# Mutations in an antibody Fv modelled against barstar

## The starting design

The starting design was an antibody Fv directed at barstar, a barnase inhibitor, from Mucilaginibacter gotjawali. All structures and outcomes below were predicted by computer, and binding was never measured. Residues are numbered sequentially along each chain shown, not by an antibody numbering scheme.

Target sequence: MEMNRIRFEETPRLYNPSLAFVAHLSGVTNKETLLSTLCKELKFPNYFGFNWDALYDLLRDFDWIKERRIVLVHDTLPILDYENLYTYVEILYDSVYDWKDDENHYLEVVFPKDCESIVKEILDNKINPAL

Starting design: VH: EVQLVESGGGLVQPGGSLRLSCAASGFTISSYRMHWVRQAPGKGLEWVASISLDLDSIYYADSVKGRFTISADTSKNTAYLQMNSLRAEDTAVYYCARFDLIVAGGGITYSAYWGQGTLVTVSS VL: DIQMTQSPSSLSASVGDRVTITCRASQSISNVLAWYQQKPGKAPKLLIYSADTLESGVPSRFSGSRSGTDFTLTISSLQPEDFATYYCQQIPYGKQPTTFGQGTKVEIK

Folding the sequences together gives this model.
């Protein structure tokens, strides 16, 4: 049984669970703004390289965050070209499921409910490539 | 206004080389995946290659791998297709294209931009 | 690896006819499919994207639909300016490159 760590909420801006570090993203309209907003809201250290590989690494670290439960909430889905959105969702999926139960942190990701079909389509393609 | 202008086509002998250029205006090519699509006389559209500088990502059709090289120069806002070891079946009009698939909210928007094409003829 | 098989390769029709062109994907894909019209000596013109969404400025006689891996372009009442070649395109999806159908030439009967 997989934990439900990728969630779809009708009103993501209101999703604020207690006993968690909660970051909210909204109004993102390109890759550069996405990475800078993630840096701000997740409090990335000053060595963040502002690229996909750097994001991938930091989402597996979180040593600068005291809370074990970390929740990244998308109040709106970032407006990106499909290839960059695909890469972002892929990184998020891998980061969510690479954290093991015995580690110091775990990551949850929330998307708006009206984006569920597009996000799940990307996830299905990642899990079952060439299908 | 987005515009794509191809140049560099011409007549070349088999085994020869040619470099095509795609000058872009109205956008910065480093932010978009650029494509080459060709069409042999009387035939259909065949995708050839693409490059994204943003994603550091290049793809080629099997028919051109090892012979063609796609590249881009951000200072000139221009994409290139270097064609080596040319064959008669490479004879075609070569189009530069930008295909934007944008996801916003729960929806998808597609925009396609094509140049006018440049003719490459590979003949003895 | 996604191949788009387009049928028929050509057809003859009269003004006013209903015309149907099919493009079949070799694998299940999303609705990320476009239809183009191309006239001799011109670059392709986008008609429909996302399988069924009409591009701005395209006449309402053009429509698109999907059933499983089959995608259909329909011209409800063929006009003289519609004699052209039509292509489907699988738009870049995931890590797969874009691919085109072989084309359907619509000729006057």

The heavy-chain CDR-H3 lay along a target loop and the start of the following helix. Heavy-chain L101 and V103 made backbone-to-backbone hydrogen bonds with target Y82 and L80, respectively, while heavy-chain I102 and A104 packed along the loop. Heavy-chain R33 formed a salt bridge with target E83, and heavy-chain D54 paired with target K31 and hydrogen-bonded to target N84. Light-chain S30 and Y93 hydrogen-bonded to target E121, and light-chain K95 formed a salt bridge with target E90.

Each mutant was built on, and compared with, the incumbent, the best design up to that point.

## Heavy-chain V103F

Heavy-chain V103F was predicted to be strongly deleterious and was discarded. Besides its backbone hydrogen bond, the CDR-H3 valine had packed against target Y82, L85 and I118. The mutant could not be placed reliably on the target. Phenylalanine is also hydrophobic but much larger, so it probably did not fit the space.

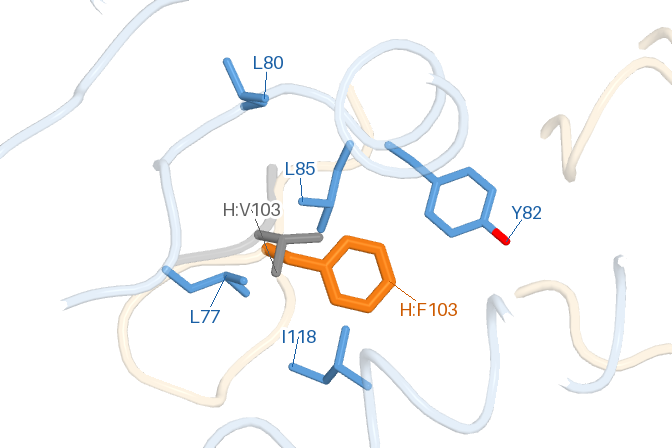
Heavy-chain V103F near target L80, Y82, L85 and I118, with the old side chain gray, the new one orange and target residues blue. The close-ups each come from a single predicted structure, whose polar contacts are dashed; the text goes by what most predictions agree on, which may be fewer bonds.

## Heavy-chain Y59V and I108L

Heavy-chain Y59V and I108L were together predicted to be neutral, and the incumbent stood. In CDR-H2, Y59 had only grazed target E83, and valine made no lasting contact. In CDR-H3, position 108 exchanged a marginal contact with target I118 for packing on target Y82. The loss of the salt bridge between light-chain K95 and target E90 may have offset that gain.

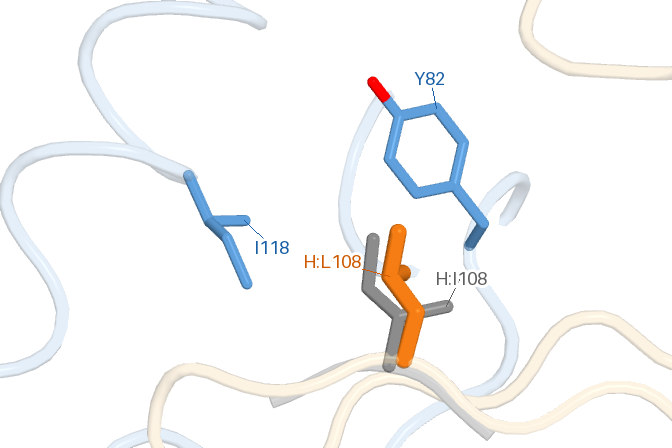
Heavy-chain I108L beside target Y82 and I118.

## Heavy-chain R33E, Y59R and I102L

With heavy-chain R33E, Y59R and I102L, the modelled interface deteriorated sharply, and none was kept. No dependable binding pose emerged. R33E, in CDR-H1, is a plausible cause, since it replaced the positive partner of target E83 with a like charge. However, Y59 had also bordered that glutamate, and I102 had packed on target L80 and D81, so the effects could not be separated.

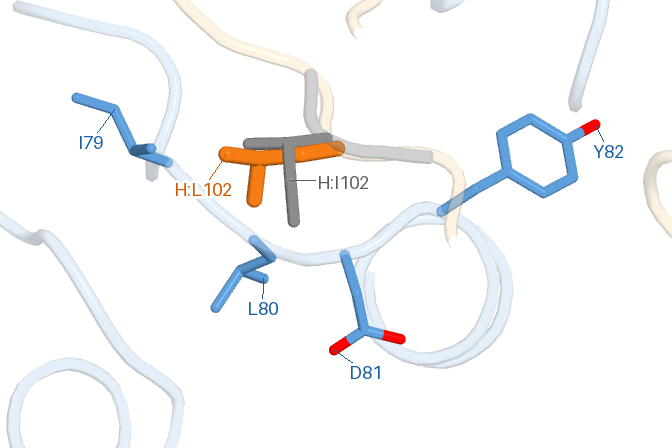
Heavy-chain I102L alongside target I79, L80, D81 and Y82.

## Heavy-chain L101K with light-chain N31Y and Y93L

The mutant combining heavy-chain L101K with light-chain N31Y and Y93L was predicted to bind much more weakly and was dropped. Heavy-chain K101 retained the backbone hydrogen bond and packing with target Y82, and light-chain position 31 stayed clear of the target. In CDR-L3, L93 still packed on target Y82 and E121, trading the hydrogen bond to E121 for a backbone one to Y82. Heavy-chain D54 lost its hydrogen bond to target N84. These modest shifts did not explain so large a decline.

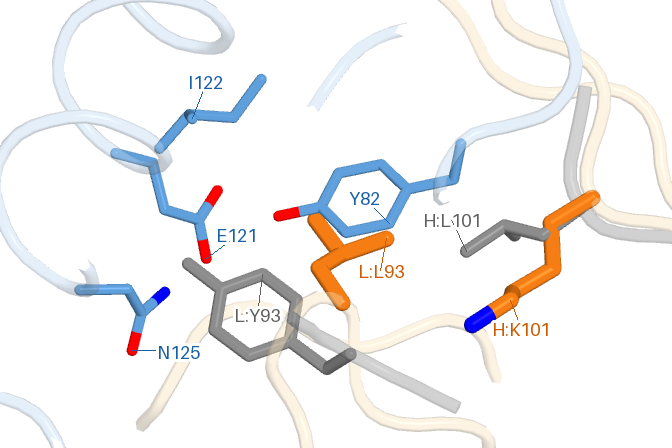
Light-chain Y93L and heavy-chain L101K with target Y82, E121, I122 and N125.

## Heavy-chain Y59N, L101I and G105A

Heavy-chain Y59N, L101I and G105A were jointly predicted to be deleterious and were not retained. N59 lost the faint contact with target E83, while I101 kept leucine's interactions with target Y82. A105, like the glycine, only brushed the target around L77 and C115. Heavy-chain D54 gained packing on target K31 but again lost its hydrogen bond to target N84. That loss, or added bulk at position 105, may have contributed.

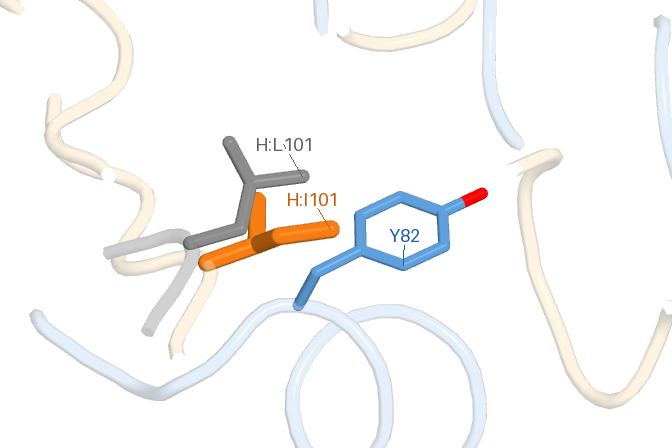
Heavy-chain L101I next to target Y82.

## Light-chain S30Y and Y93F

Light-chain S30Y and Y93F improved the modelled interface, and this mutant became the incumbent. Both positions stopped hydrogen-bonding to target E121 but still packed against it. F93 kept its packing on target Y82, added a backbone hydrogen bond to it, and reached target I118 and I122. Heavy-chain I108 also settled against target I118. Broader nonpolar contact with this helix apparently outweighed the lost polar interactions, although neither mutation was tested alone.

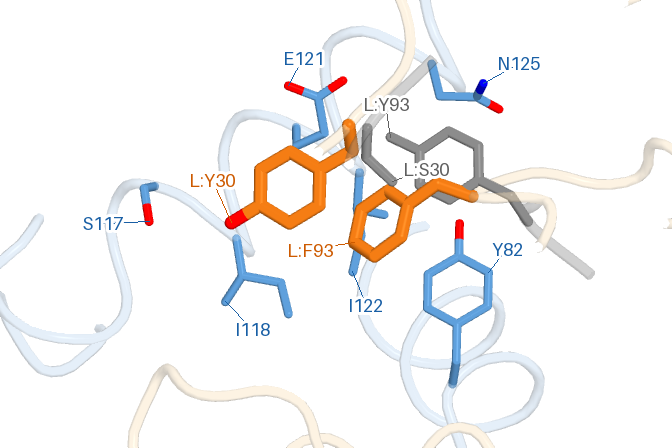
Light-chain Y93F and S30Y with target Y82, I118, E121, I122 and N125.

## Heavy-chain G105S

Heavy-chain G105S was predicted to weaken binding, so glycine stayed. The glycine had lightly touched target C115, and serine added only glancing contacts with target L77 and D114. The contacts offered no clear cause. Because the earlier mutant with alanine here also declined, CDR-H3 may need glycine's small size or backbone freedom at this point.

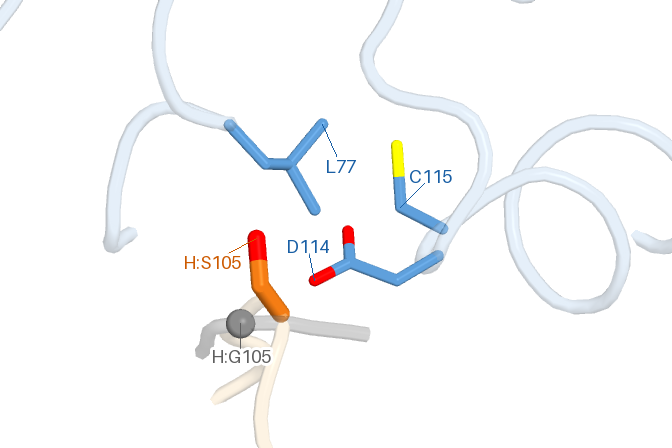
Heavy-chain G105S near target L77, D114 and C115.

## Heavy-chain V103D and light-chain Y30I

Combining heavy-chain V103D with light-chain Y30I was predicted to be severely deleterious, and both were rejected. The model found no reliable arrangement of the complex. Aspartate would put a charge where valine had met the largely nonpolar target Y82, L85 and I118, which is usually costly. The CDR-L1 tyrosine that packed on target E121 was removed too, so either mutation could have contributed.

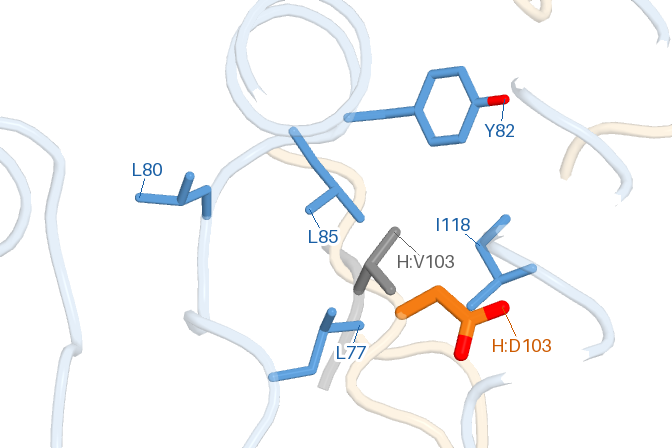
Heavy-chain V103D among target L77, L80, Y82, L85 and I118.

## Light-chain P92F

The light-chain P92F mutant was predicted to bind more tightly and replaced the incumbent. Both proline and phenylalanine made only slight contact with target Y82, and neighbouring light-chain F93 lost its packing on target I122. The contacts therefore did not account for the gain. Removing proline's backbone constraint may have let CDR-L3 sit more favorably.

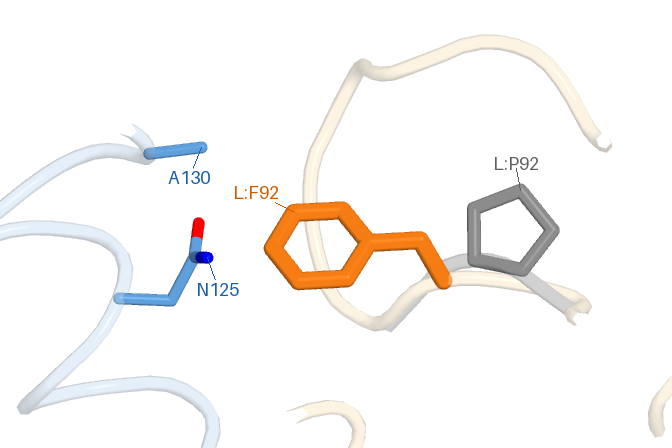
Light-chain P92F with target N125 and A130.

## Heavy-chain G106A and A112S with light-chain V32K

The modelled interface improved with heavy-chain G106A and A112S plus light-chain V32K, and all were carried forward. Heavy-chain A106 remained at the margin near target D114 and C115, and position 112 had no persistent contact in either form. In CDR-L1, V32 had not engaged the target, whereas K32 packed on target Y82 and formed a salt bridge with target E121. Light-chain Y30 gained a hydrogen bond to target D124, while light-chain F93 lost its packing, and G94 its backbone hydrogen bond, with target Y82. Lysine, with a long aliphatic stem and a positive tip, suits an aromatic ring beside an acid and was the likeliest contributor, though it was not isolated.

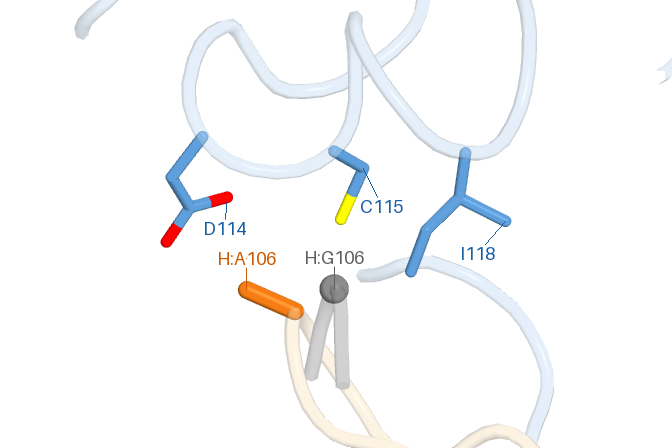
Heavy-chain G106A near target D114, C115 and I118.

## Heavy-chain I108P

Heavy-chain I108P was predicted to weaken binding greatly and was abandoned. Only a marginal contact with target I118 disappeared, too little to explain the result. Leucine had been tolerated here in an earlier mutant, which suggests that proline, with its rigid ring and missing amide hydrogen, distorted CDR-H3.

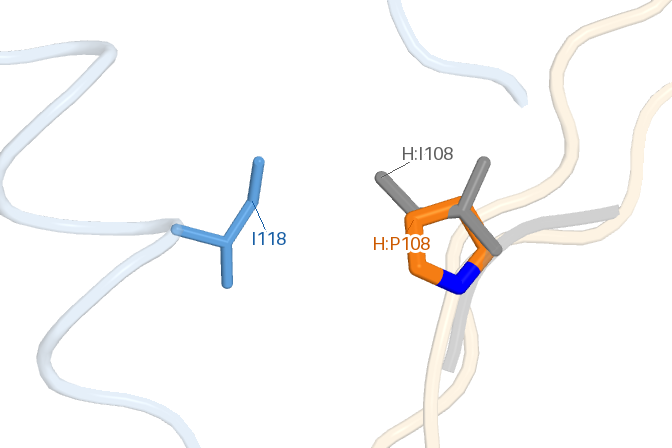
Heavy-chain I108P beside target I118.

## Light-chain F92Y

Light-chain F92Y was predicted to be neutral, leaving the incumbent in place. By this stage F92 packed on target Y82 and N125. Tyrosine kept the Y82 contact, lost the one with N125 and formed no hydrogen bond. Either ring appeared adequate.

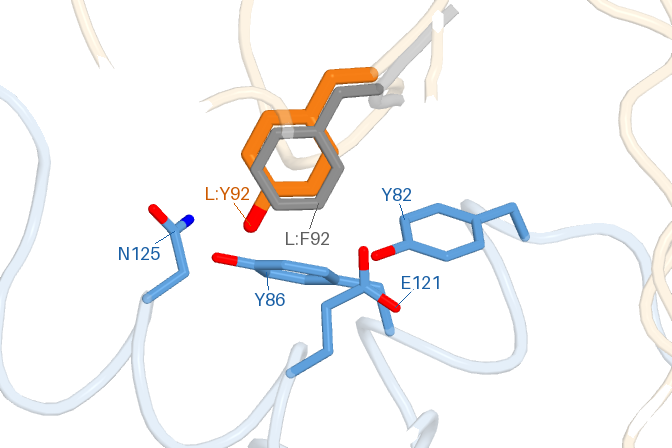
Light-chain F92Y with target Y82, Y86, E121 and N125.

## Light-chain Y30M

Under light-chain Y30M the modelled interface deteriorated markedly, and tyrosine was retained. Methionine still packed on target E121, but the hydrogen bond to target D124 was gone. Relief of a like-charge approach between heavy-chain D54 and target D81 did not compensate. Tyrosine's combination of a flat ring and a hydroxyl probably suited this acidic helix face, consistent with the decline of the mutant containing Y30I.

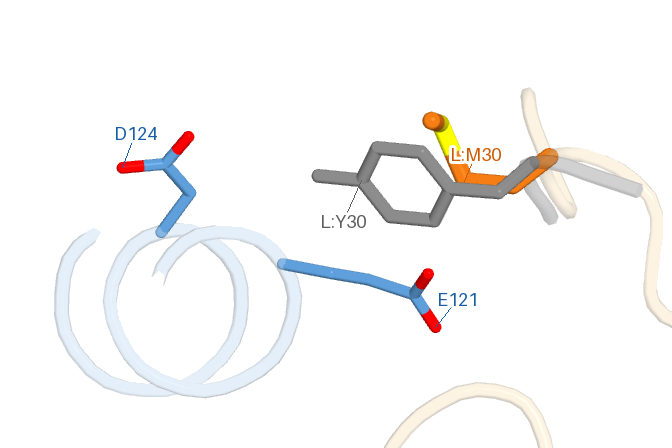
Light-chain Y30M next to target E121 and D124.

## Heavy-chain L55H

Heavy-chain L55H left predicted binding essentially unchanged and was not adopted. Histidine preserved this CDR-H2 position's packing on target E83 and N84 and added a hydrogen bond to N84. That bond may only have repaid the cost of removing water from the polar groups.

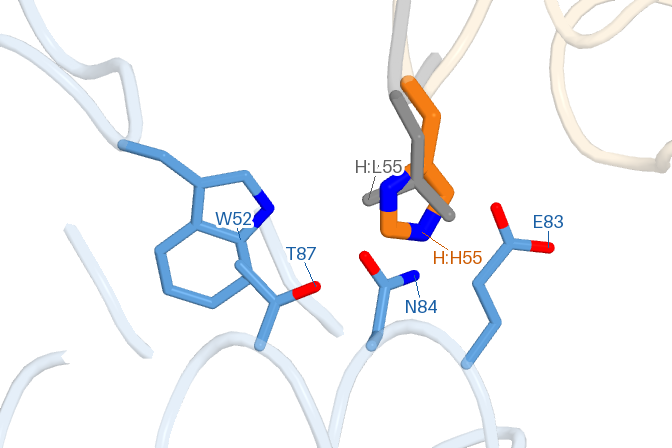
Heavy-chain L55H near target W52, E83, N84 and T87.

## Heavy-chain A106L

Heavy-chain A106L was predicted to be deleterious, and alanine was kept. Alanine had skimmed target D114 and C115, whereas leucine packed on D114 alone. A bulky hydrophobic group is a poor partner for a carboxylate, so this position probably favored small residues.

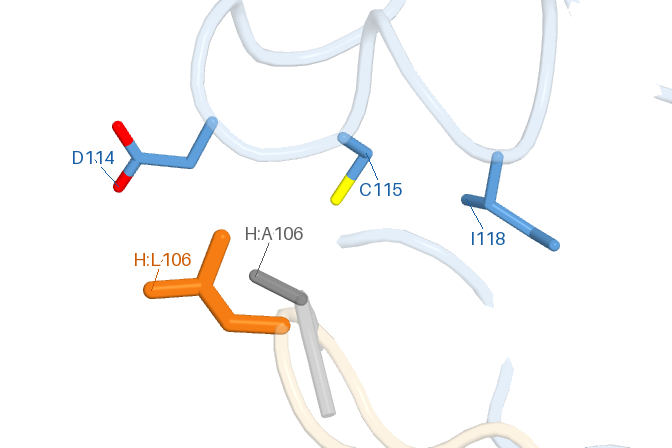
Heavy-chain A106L with target D114, C115 and I118.

## The final design

The best design carried heavy-chain G106A and A112S and light-chain S30Y, V32K, P92F and Y93F. It was predicted to bind much more tightly than the starting design, with a confidently modelled interface.

Final design: VH: EVQLVESGGGLVQPGGSLRLSCAASGFTISSYRMHWVRQAPGKGLEWVASISLDLDSIYYADSVKGRFTISADTSKNTAYLQMNSLRAEDTAVYYCARFDLIVAGAGITYSSYWGQGTLVTVSS VL: DIQMTQSPSSLSASVGDRVTITCRASQSIYNKLAWYQQKPGKAPKLLIYSADTLESGVPSRFSGSRSGTDFTLTISSLQPEDFATYYCQQIFFGKQPTTFGQGTKVEIK

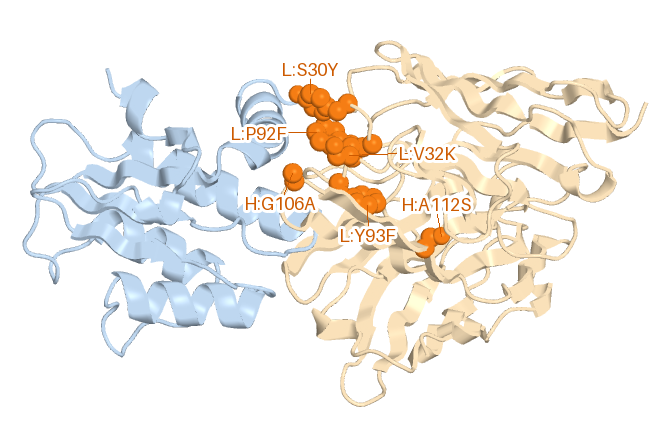
The whole final complex, with the target pale blue, the binder pale orange and side chains that differ from the start shown as orange spheres.

## What the target favors

The predictions favored an interface centred on target Y82, with heavy-chain L101 and V103 pairing with the backbone of target Y82 and L80. Position 103 suited a compact hydrophobic side chain. Target Y82 also accepted packing from an aromatic residue at light-chain 92, and phenylalanine at light-chain 93 was part of a favorable pair.

Around this centre, the models favored complementary polar groups: heavy-chain R33 for target E83, heavy-chain D54 for target K31, light-chain K32 for target E121 and light-chain K95 for target E90. Most of these pairings were inferred from contacts rather than isolated by mutation. At light-chain 30, the predictions preferred tyrosine, which packed on target E121 and hydrogen-bonded to target D124.

They argued against a large ring at heavy-chain 103, serine in place of heavy-chain G105, bulk at heavy-chain 106, proline at heavy-chain 108 and methionine at light-chain 30. With less certainty, because other mutations accompanied them, they also disfavored acidic residues at heavy-chain 33 and 103.